The site on the transposase IS30-like HTH domain-containing protein from Eubacteriales posed a mixed chemical problem. Exposed aromatic and aliphatic side chains lay among threonines and basic residues, so a binder had to cover a greasy surface while accommodating the polar groups around it. All structures and binding effects described here were computed, not measured.

Target sequence: MENKEKKTKHTRLKYADRIEIQRLIEEGCTKTEIAEKIGVHFSTIYREIIRGGTPYSADEAQRRLTGE

Starting minibinder, 85 residues: SPSNKEESLAFIAFAYLIINGKISRKRGREIAEEILGKTQDVKEFFSESRSDLERLLKSVEEDPLSEKDERDYQRALNRIKALIN

Folding the sequences together gives this model.
């Protein structure tokens, strides 16, 4: 039986999560793989990548979430 | 090739069109493969359940795109609509 795990983590990402997302993007992981590795729903990763800009920046994503 | 942000905006547009019945899932995947390529991200996105696509759309309602990102989203949406025909 395929062991497909639902998200168990809060959807609110911490800075450490954003650093890991940045690393995984640089490694070429798919957005679904990133969501699984971080433990969040894939929609959270899609919204995060948009927040983080081009290229994705953990610092930019964190700044936009908390304001200036 | 399109950036991860551009792909993410396009996938939100595909979710919108599928959930609102404007394209079939099959036709959406065909268009996505044409504009984004036959990538693993495309394969995985079009495998997501209807409820997960609805959750994606709800996340955009609850945390709206900036004005700049909204313009980029609308551009992606219009490009996709032009291919539905």
């Amino acid at each position: 039986m395929e062991n497909k795990e639902k998200k168990t983590k809060h959807t609110r990402l911490k800075y450490a999560d954003r650093i890991e997302i940045q690393r995984l993007i640089e490694e070429g992981c798919t957005k679904t793989e990133i969501a699984e590795k971080i433990g969040v729903h894939f929609s959270t990763i899609y919204r995060e990548i948009i927040r983080g800009g081009t290229p994705y920046s953990a610092d930019e994503a964190q700044r936009r979430l908390t304001g200036e | 090739s399109p950036s991860n942000k551009e792909e993410s905006l396009a996938f939100i547009a595909f979710a919108y069109l599928i959930i609102n019945g404007k394209i079939s899932r099959k036709r959406g995947r065909e268009i996505a493969e044409e504009i984004l390529g036959k990538t693993q991200d495309v394969k995985e996105f079009f495998s997501e359940s209807r409820s997960d696509l609805e959750r994606l759309l709800k996340s955009v309602e609850e945390d709206p795109l900036s004005e700049k990102d909204e313009r980029d989203y609308q551009r992606a949406l219009n490009r996709i609509k032009a291919l539905i025909n």

At the start, the binder's first helix lay against the target's Lys31, Tyr46 and Ile50, and its third helix reached Thr30 through Thr32. Its fourth helix and the following loop ran from the target's His41 and Phe42 to Arg47 and Arg51. Each mutant was built on and compared with the reference, the best design up to that point. Throughout, mutated residues belong to the binder and their contact partners to the target.

The first mutant was E44N+E48F. Glu44 in helix 3 had hydrogen-bonded to the target's Thr30 and Thr32 while sitting near Glu33, and Glu48 in the next loop had rested on Phe42. Introducing the pair raised the predicted affinity. Asn44 only grazed the threonines, and Phe48 lay against Phe42. Relief of charge repulsion and a better hydrophobic match could each have helped. This became the reference.

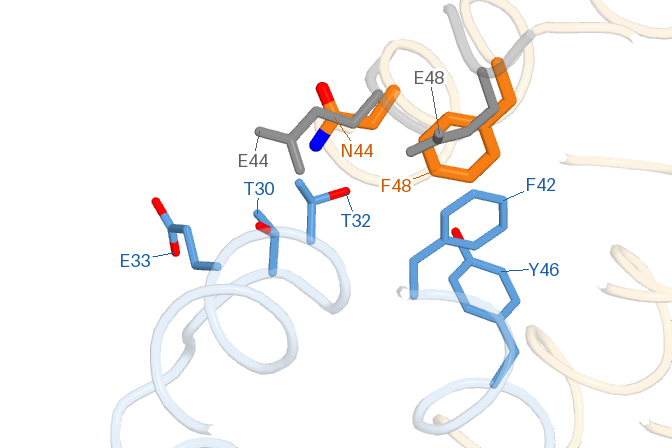
E44N+E48F near the target's Thr30, Thr32, Glu33 and Phe42, with old side chains gray, new ones orange and target residues blue. Only one of the repeated predictions is pictured each time, with dashes for its possible hydrogen bonds; the text goes by what most predictions agree on, which may be fewer bonds.

E7L+R55F+L56I replaced Glu7 of helix 1, salt-bridged to the target's Lys31, and two helix 4 residues: Arg55, against His41, and Leu56, against Ser43 and Tyr46. My read of the prediction was a large loss of affinity. No reliable pose emerged, so contacts could not explain it, although leucine could not have kept the salt bridge.

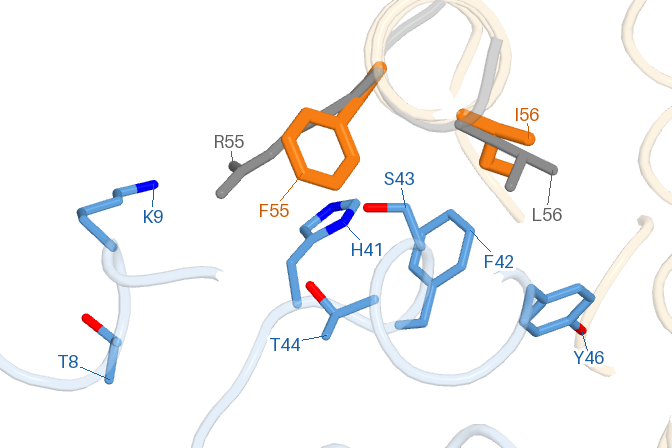
L56I and R55F laid onto the reference pose, near the target's His41, Ser43 and Tyr46.

In L9W+D63I, Leu9 of helix 1 had touched the target's Ile50, while Asp63, in the loop after helix 4, had paired with Arg47 and Arg51. The predicted outcome was much weaker binding. The binder sat differently, with Trp9 on Phe42 and Ile63 against Ile25, Lys31 and Ile49. Added bulk or the missing carboxylate may have disfavored the original arrangement.

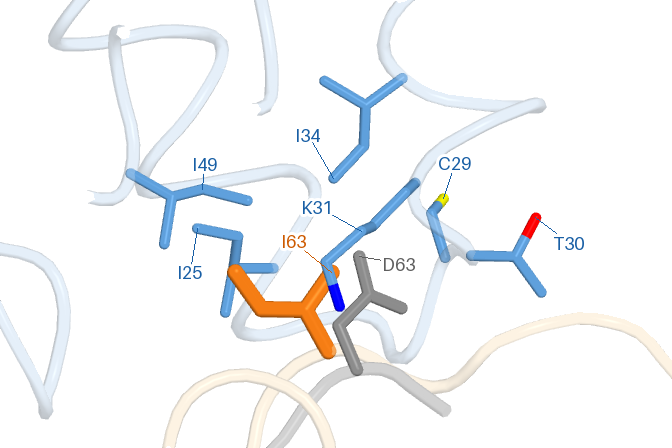
D63I near the target's Ile25, Lys31 and Ile49, with the old binder laid onto the new pose.

D52L+D63I combined the same loop mutation with a change at Asp52 in helix 4, which had hydrogen-bonded to the target's His41 and touched Phe42. With both applied, computed binding fell sharply. The pose changed again, putting Leu52 on Ile50 and Ile63 against Ile25, Lys31 and Ile49. The shared D63I was the natural suspect, though it was never tested alone.

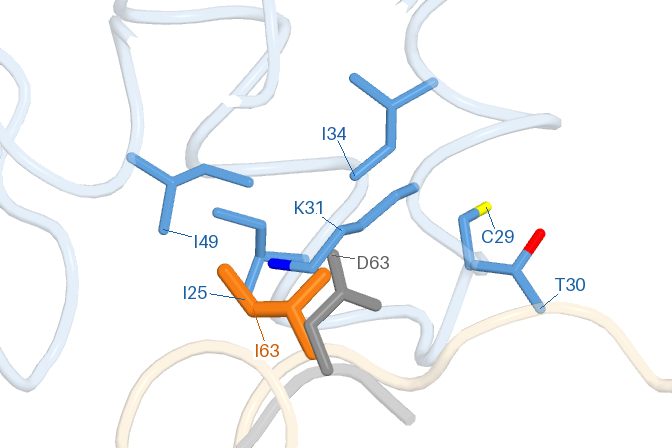
D63I beside the target's Ile25, Lys31 and Ile49, with the old binder superposed on this mutant's pose.

R55F+P64E altered Arg55, which had leaned on the target's His41, and the loop residue Pro64, which had a backbone hydrogen bond with Arg47. This mutant was predicted to bind far more loosely. It could not be placed with confidence, leaving the cause open, but losing proline might have loosened the loop.

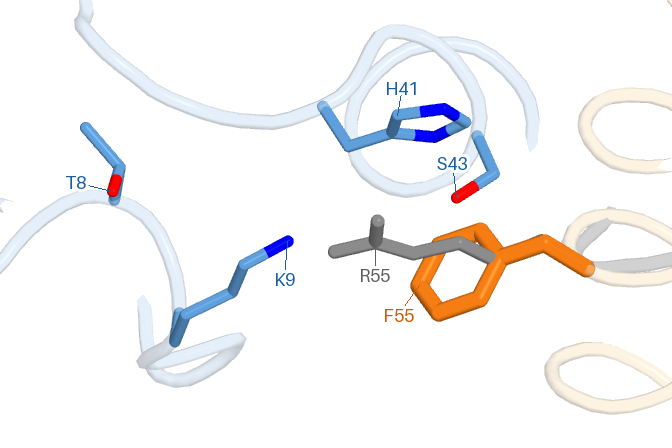
R55F laid onto the reference pose, near the target's His41 and Ser43.

N4D+F48Y+R55E changed Asn4 of helix 1, hydrogen-bonded to the target's Lys31, along with Phe48 on Phe42 and Arg55 on His41. The predicted effect on affinity was beneficial. Asp4 formed a salt bridge with Lys31, Tyr48 kept Phe42 while hydrogen-bonding to Thr32, and Glu55 stayed on His41. The binder's Asn44 also gained a hydrogen bond to Thr32. Extra negative charge probably suited this basic surface, and tyrosine could serve both a polar and an aromatic neighbor. All three mutations were carried forward.

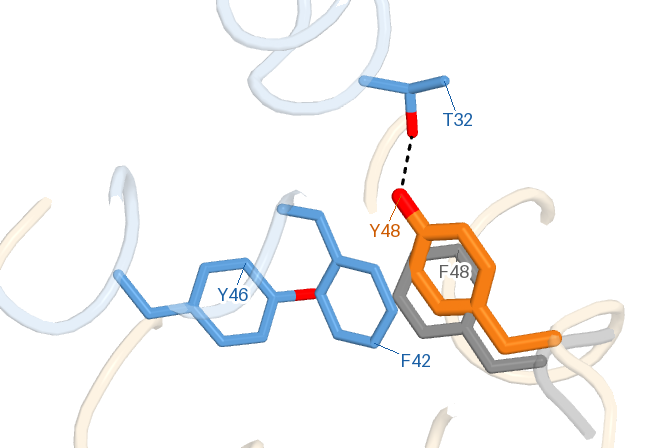
F48Y with the target's Thr32, Phe42 and Tyr46.

Y48I+D63E replaced that tyrosine, which had linked the target's Thr32 and Phe42, and lengthened Asp63, then salt-bridged to Arg47. Introducing them lowered the modelled affinity. Ile48 still touched Phe42 but offered Thr32 no hydrogen bond, and Glu63 stayed against Arg47 without the salt bridge. Keeping the charge was apparently not enough to preserve that pairing.

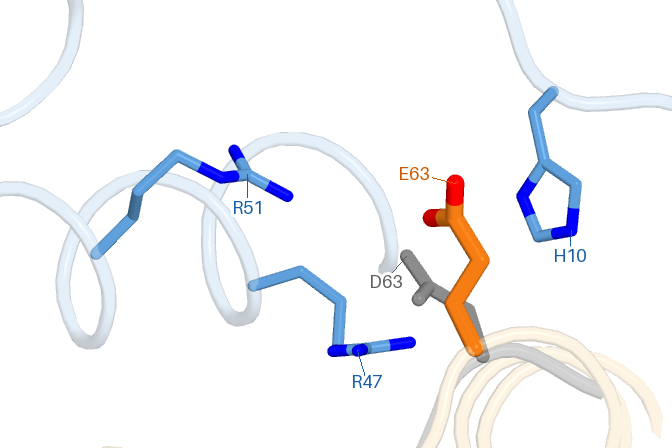
D63E with the target's Arg47 and Arg51.

K5F+E7F put two aromatic rings on helix 1, where Lys5 had lain on the target's Ile50, near the like-charged Arg64, and Glu7 had paired with Lys31. I read the prediction as a heavy loss of affinity. Phe5 spread over Ile50, Gly53 and Thr54, but Phe7 found no lasting partner. The lost salt bridge plausibly outweighed the added packing.

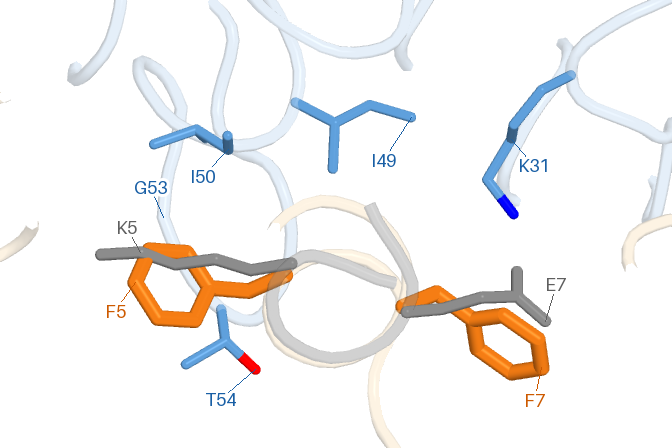
K5F+E7F with the target's Lys31, Ile50, Gly53 and Thr54.

K5M+N44M removed the same lysine from the target's Ile50, and replaced Asn44, hydrogen-bonded to Thr32. The computed outcome was a large drop in affinity. Met5 touched Ile50 and Gly53, and Met44 met Thr32 without a hydrogen bond. That loss may have mattered, as may the loss of the backbone bond between the binder's Ser59 and the target's Arg47.

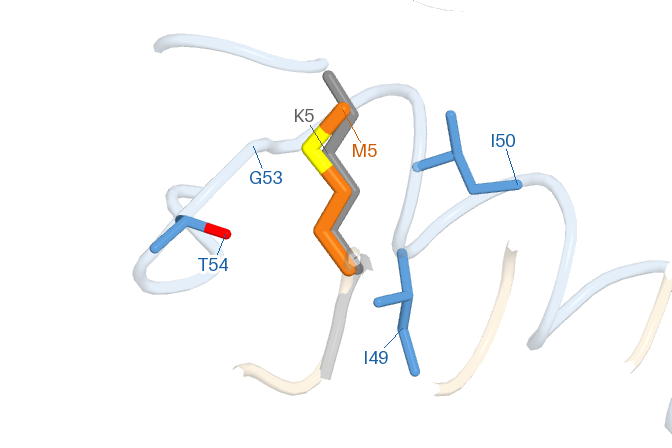
K5M with the target's Ile50 and Gly53.

F45Q+Y48I took away two rings: Phe45 of helix 3, against the target's Tyr46, and Tyr48, against Thr32 and Phe42. With these applied, predicted binding went down steeply. Gln45 hydrogen-bonded to Tyr46 and Ile48 kept Phe42, but neither position 44 nor 48 still hydrogen-bonded to Thr32. The new polar contact seemed a poor exchange for those bonds and the aromatic surface.

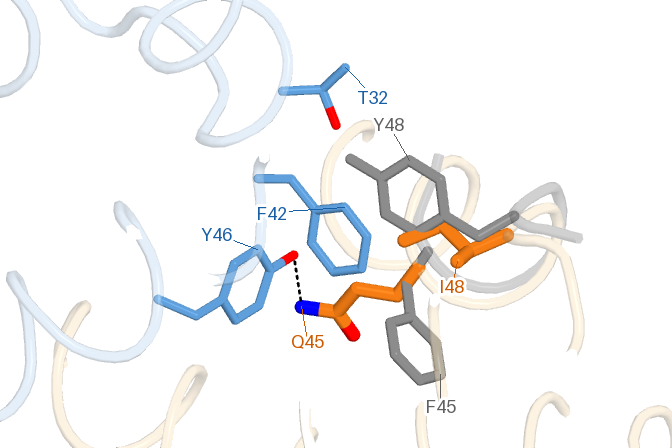
F45Q+Y48I with the target's Thr32, Phe42 and Tyr46.

In S8A+K68E, Ser8 of helix 1 had sat against the target's Tyr46 and Ile50, whereas Lys68 of helix 5 had no persistent contact. This mutant was predicted to bind more tightly. Ala8 kept both neighbors, and Glu68 likewise found no steady partner. Elsewhere, the binder's Phe45 shifted from Tyr46 to Phe42, and its Ser59 gained a hydrogen bond to Arg47. Alanine may have stabilized the helix and avoided burying a hydroxyl, while Glu68 may have improved overall charge complementarity. Both joined the reference.

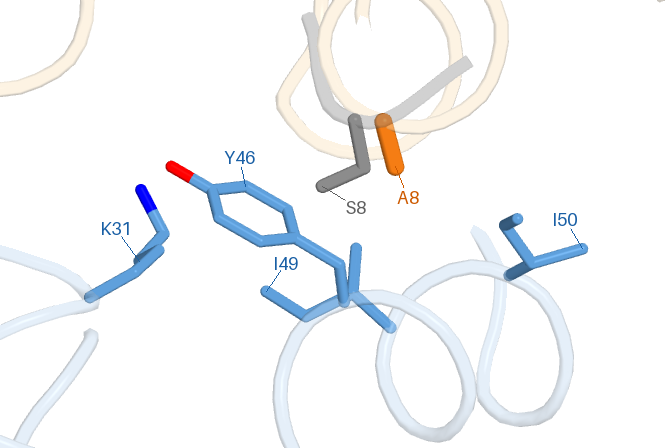
S8A with the target's Tyr46 and Ile50.

A8S+Y48E restored two starting residues, at the expense of Ala8 on the target's Tyr46 and Ile50 and Tyr48 on Thr32 and Phe42. The expected effect on affinity was detrimental. Ser8 touched the same neighbors, and Glu48 kept Phe42 but not the bond to Thr32. Both reversions put more polar groups against hydrophobic surface, a likely cost.

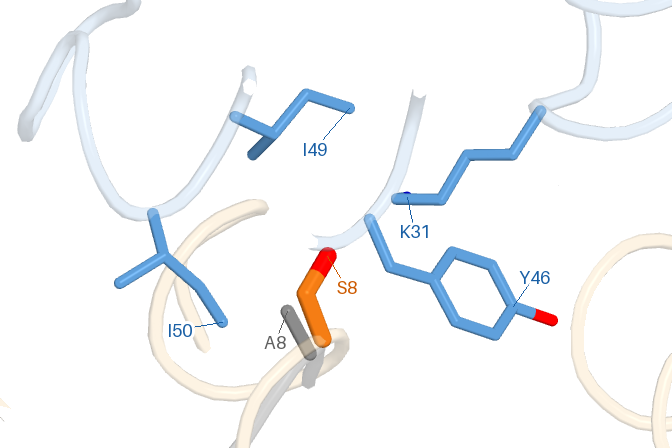
A8S with the target's Tyr46 and Ile50.

F11I+D41Q+D63M changed Phe11 of helix 1, on the target's Tyr46, and two aspartates. Asp41 in helix 3 had touched Thr30 and held Lys31 by both backbone and side chain, while Asp63 had bridged Arg47 and Arg51. Introducing the three greatly lowered the predicted affinity. Ile11 kept Tyr46, Gln41 kept the bond to the Lys31 backbone, and Met63 lay on Arg47 and Ile50. The salt bridges from both positions were gone, the likeliest explanation.

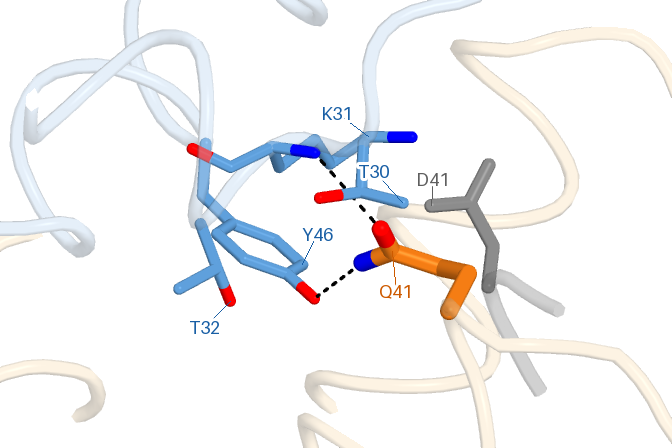
D41Q with the target's Thr30, Lys31 and Thr32.

E7D+N44A+D63K altered Glu7, paired with the target's Lys31, Asn44, bonded to Thr32, and Asp63, paired with Arg47 and Arg51. My read here was a large predicted loss of affinity. Asp7 made no stable contact, perhaps being too short, and Ala44 only brushed Thr32. Lys63 retained just the backbone bond with Arg47, and its charge was presumably unwelcome beside the arginines.

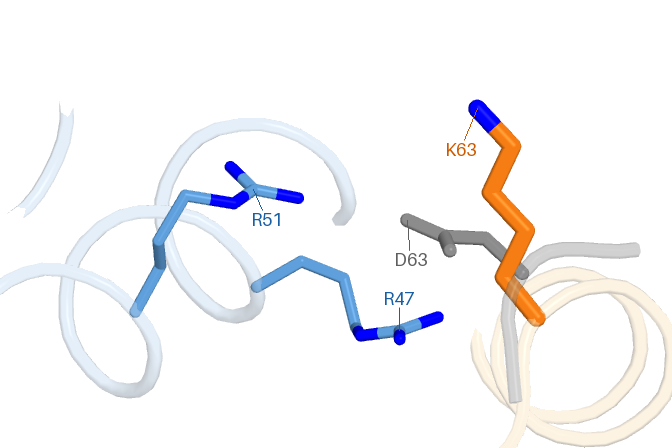
D63K with the target's Arg47 and Arg51.

In D41S+E55S+S66E, Asp41 had engaged the target's Thr30 and Lys31, Glu55 had rested on His41, and the loop residue Ser66 had scarcely reached Arg64. The predicted outcome was a major loss of affinity. Glu66 gained a salt bridge to Arg64, but Ser41 lost steady contact and Ser55 only skimmed His41 and Ser43. The binder's Ser59 also lost its bonds to Arg47. The new ion pair apparently could not compensate.

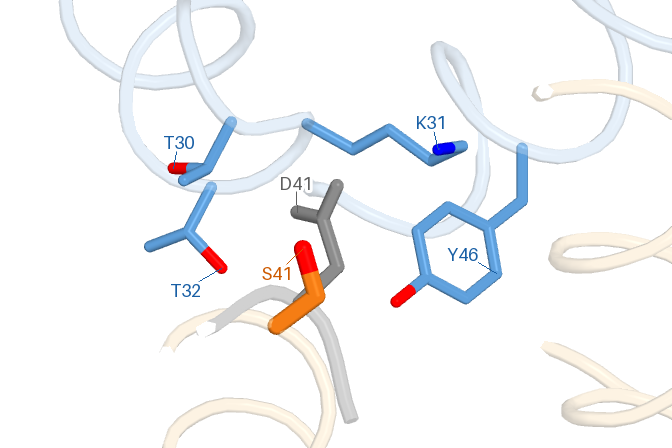
D41S with the target's Thr30, Lys31 and Thr32.

K5H+D41I+V60I replaced Lys5 on the target's Ile50, Asp41 on Thr30 and Lys31, and Val60 of helix 4 on Arg47. With these applied, modelled binding dropped far below that of the reference. His5 covered Ile50, Gly53 and Thr54, but Ile41 kept only Thr30, and Ile60 hardly met Arg47. Letting go of Lys31 was again a plausible cause.

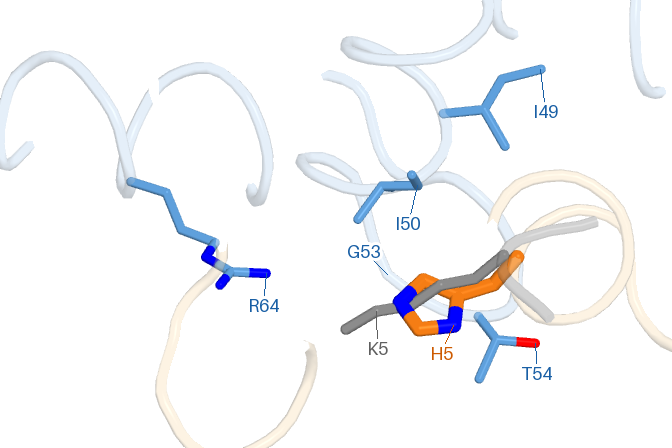
K5H with the target's Ile50, Gly53, Thr54 and Arg64.

D41A+L56D trimmed the aspartate that had held the target's Lys31 and put a charge where Leu56 had covered Phe42 and Ser43. This mutant was predicted to bind much more loosely. There was no trustworthy pose to inspect, though a lost salt bridge and a carboxylate facing an aromatic ring could both have been costly.

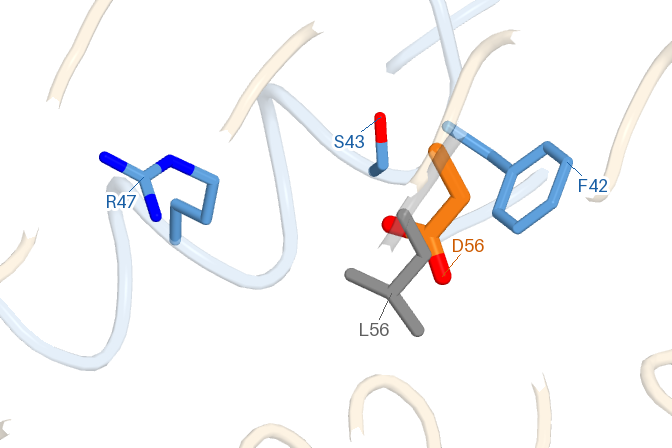
L56D near the target's Phe42, Ser43 and Arg47.

The best design therefore carried N4D+S8A+E44N+E48Y+R55E+K68E. It was predicted to bind far better than the starting design, with a confidently modelled interface.

Final sequence: SPSDKEEALAFIAFAYLIINGKISRKRGREIAEEILGKTQDVKNFFSYSRSDLEELLKSVEEDPLSEEDERDYQRALNRIKALIN

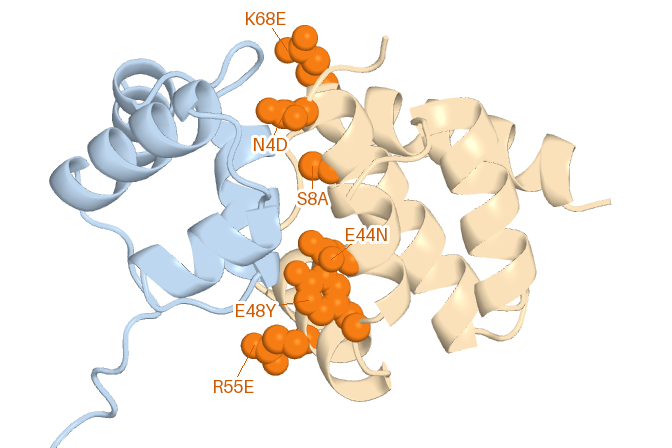
The whole final complex, with the target pale blue, the binder pale orange and side chains that differ from the start as orange spheres.

The predictions favored a hydrophobic center bordered by well-placed acids, although mutations always came in groups and individual roles remained inferences. The binder's Asp4, Glu7 and Asp41 surrounded the target's Lys31, and its Asp63 paired with Arg47 and Arg51. Every mutant that altered position 7, 41 or 63 fared worse, including those that swapped one acid for the other.

In the center, the favored design covered the target's Tyr46 and Ile50 with a small Ala8 and the nonpolar Leu9, Phe11 and Leu65. It met the target's Phe42 with Phe45, Leu56 and Tyr48. That tyrosine and a neutral, polar Asn44 hydrogen-bonded to the target's Thr32, while the binder's acidic Asp52 and Glu55 faced His41.

The predictions argued against trading these salt bridges and hydrogen bonds for hydrophobic bulk, putting a positive charge at binder position 63, or placing acids at 48 and 56 against the target's Phe42. Even the binder's Lys5, despite lying near the target's Arg64, was not replaced with advantage in any combination tried.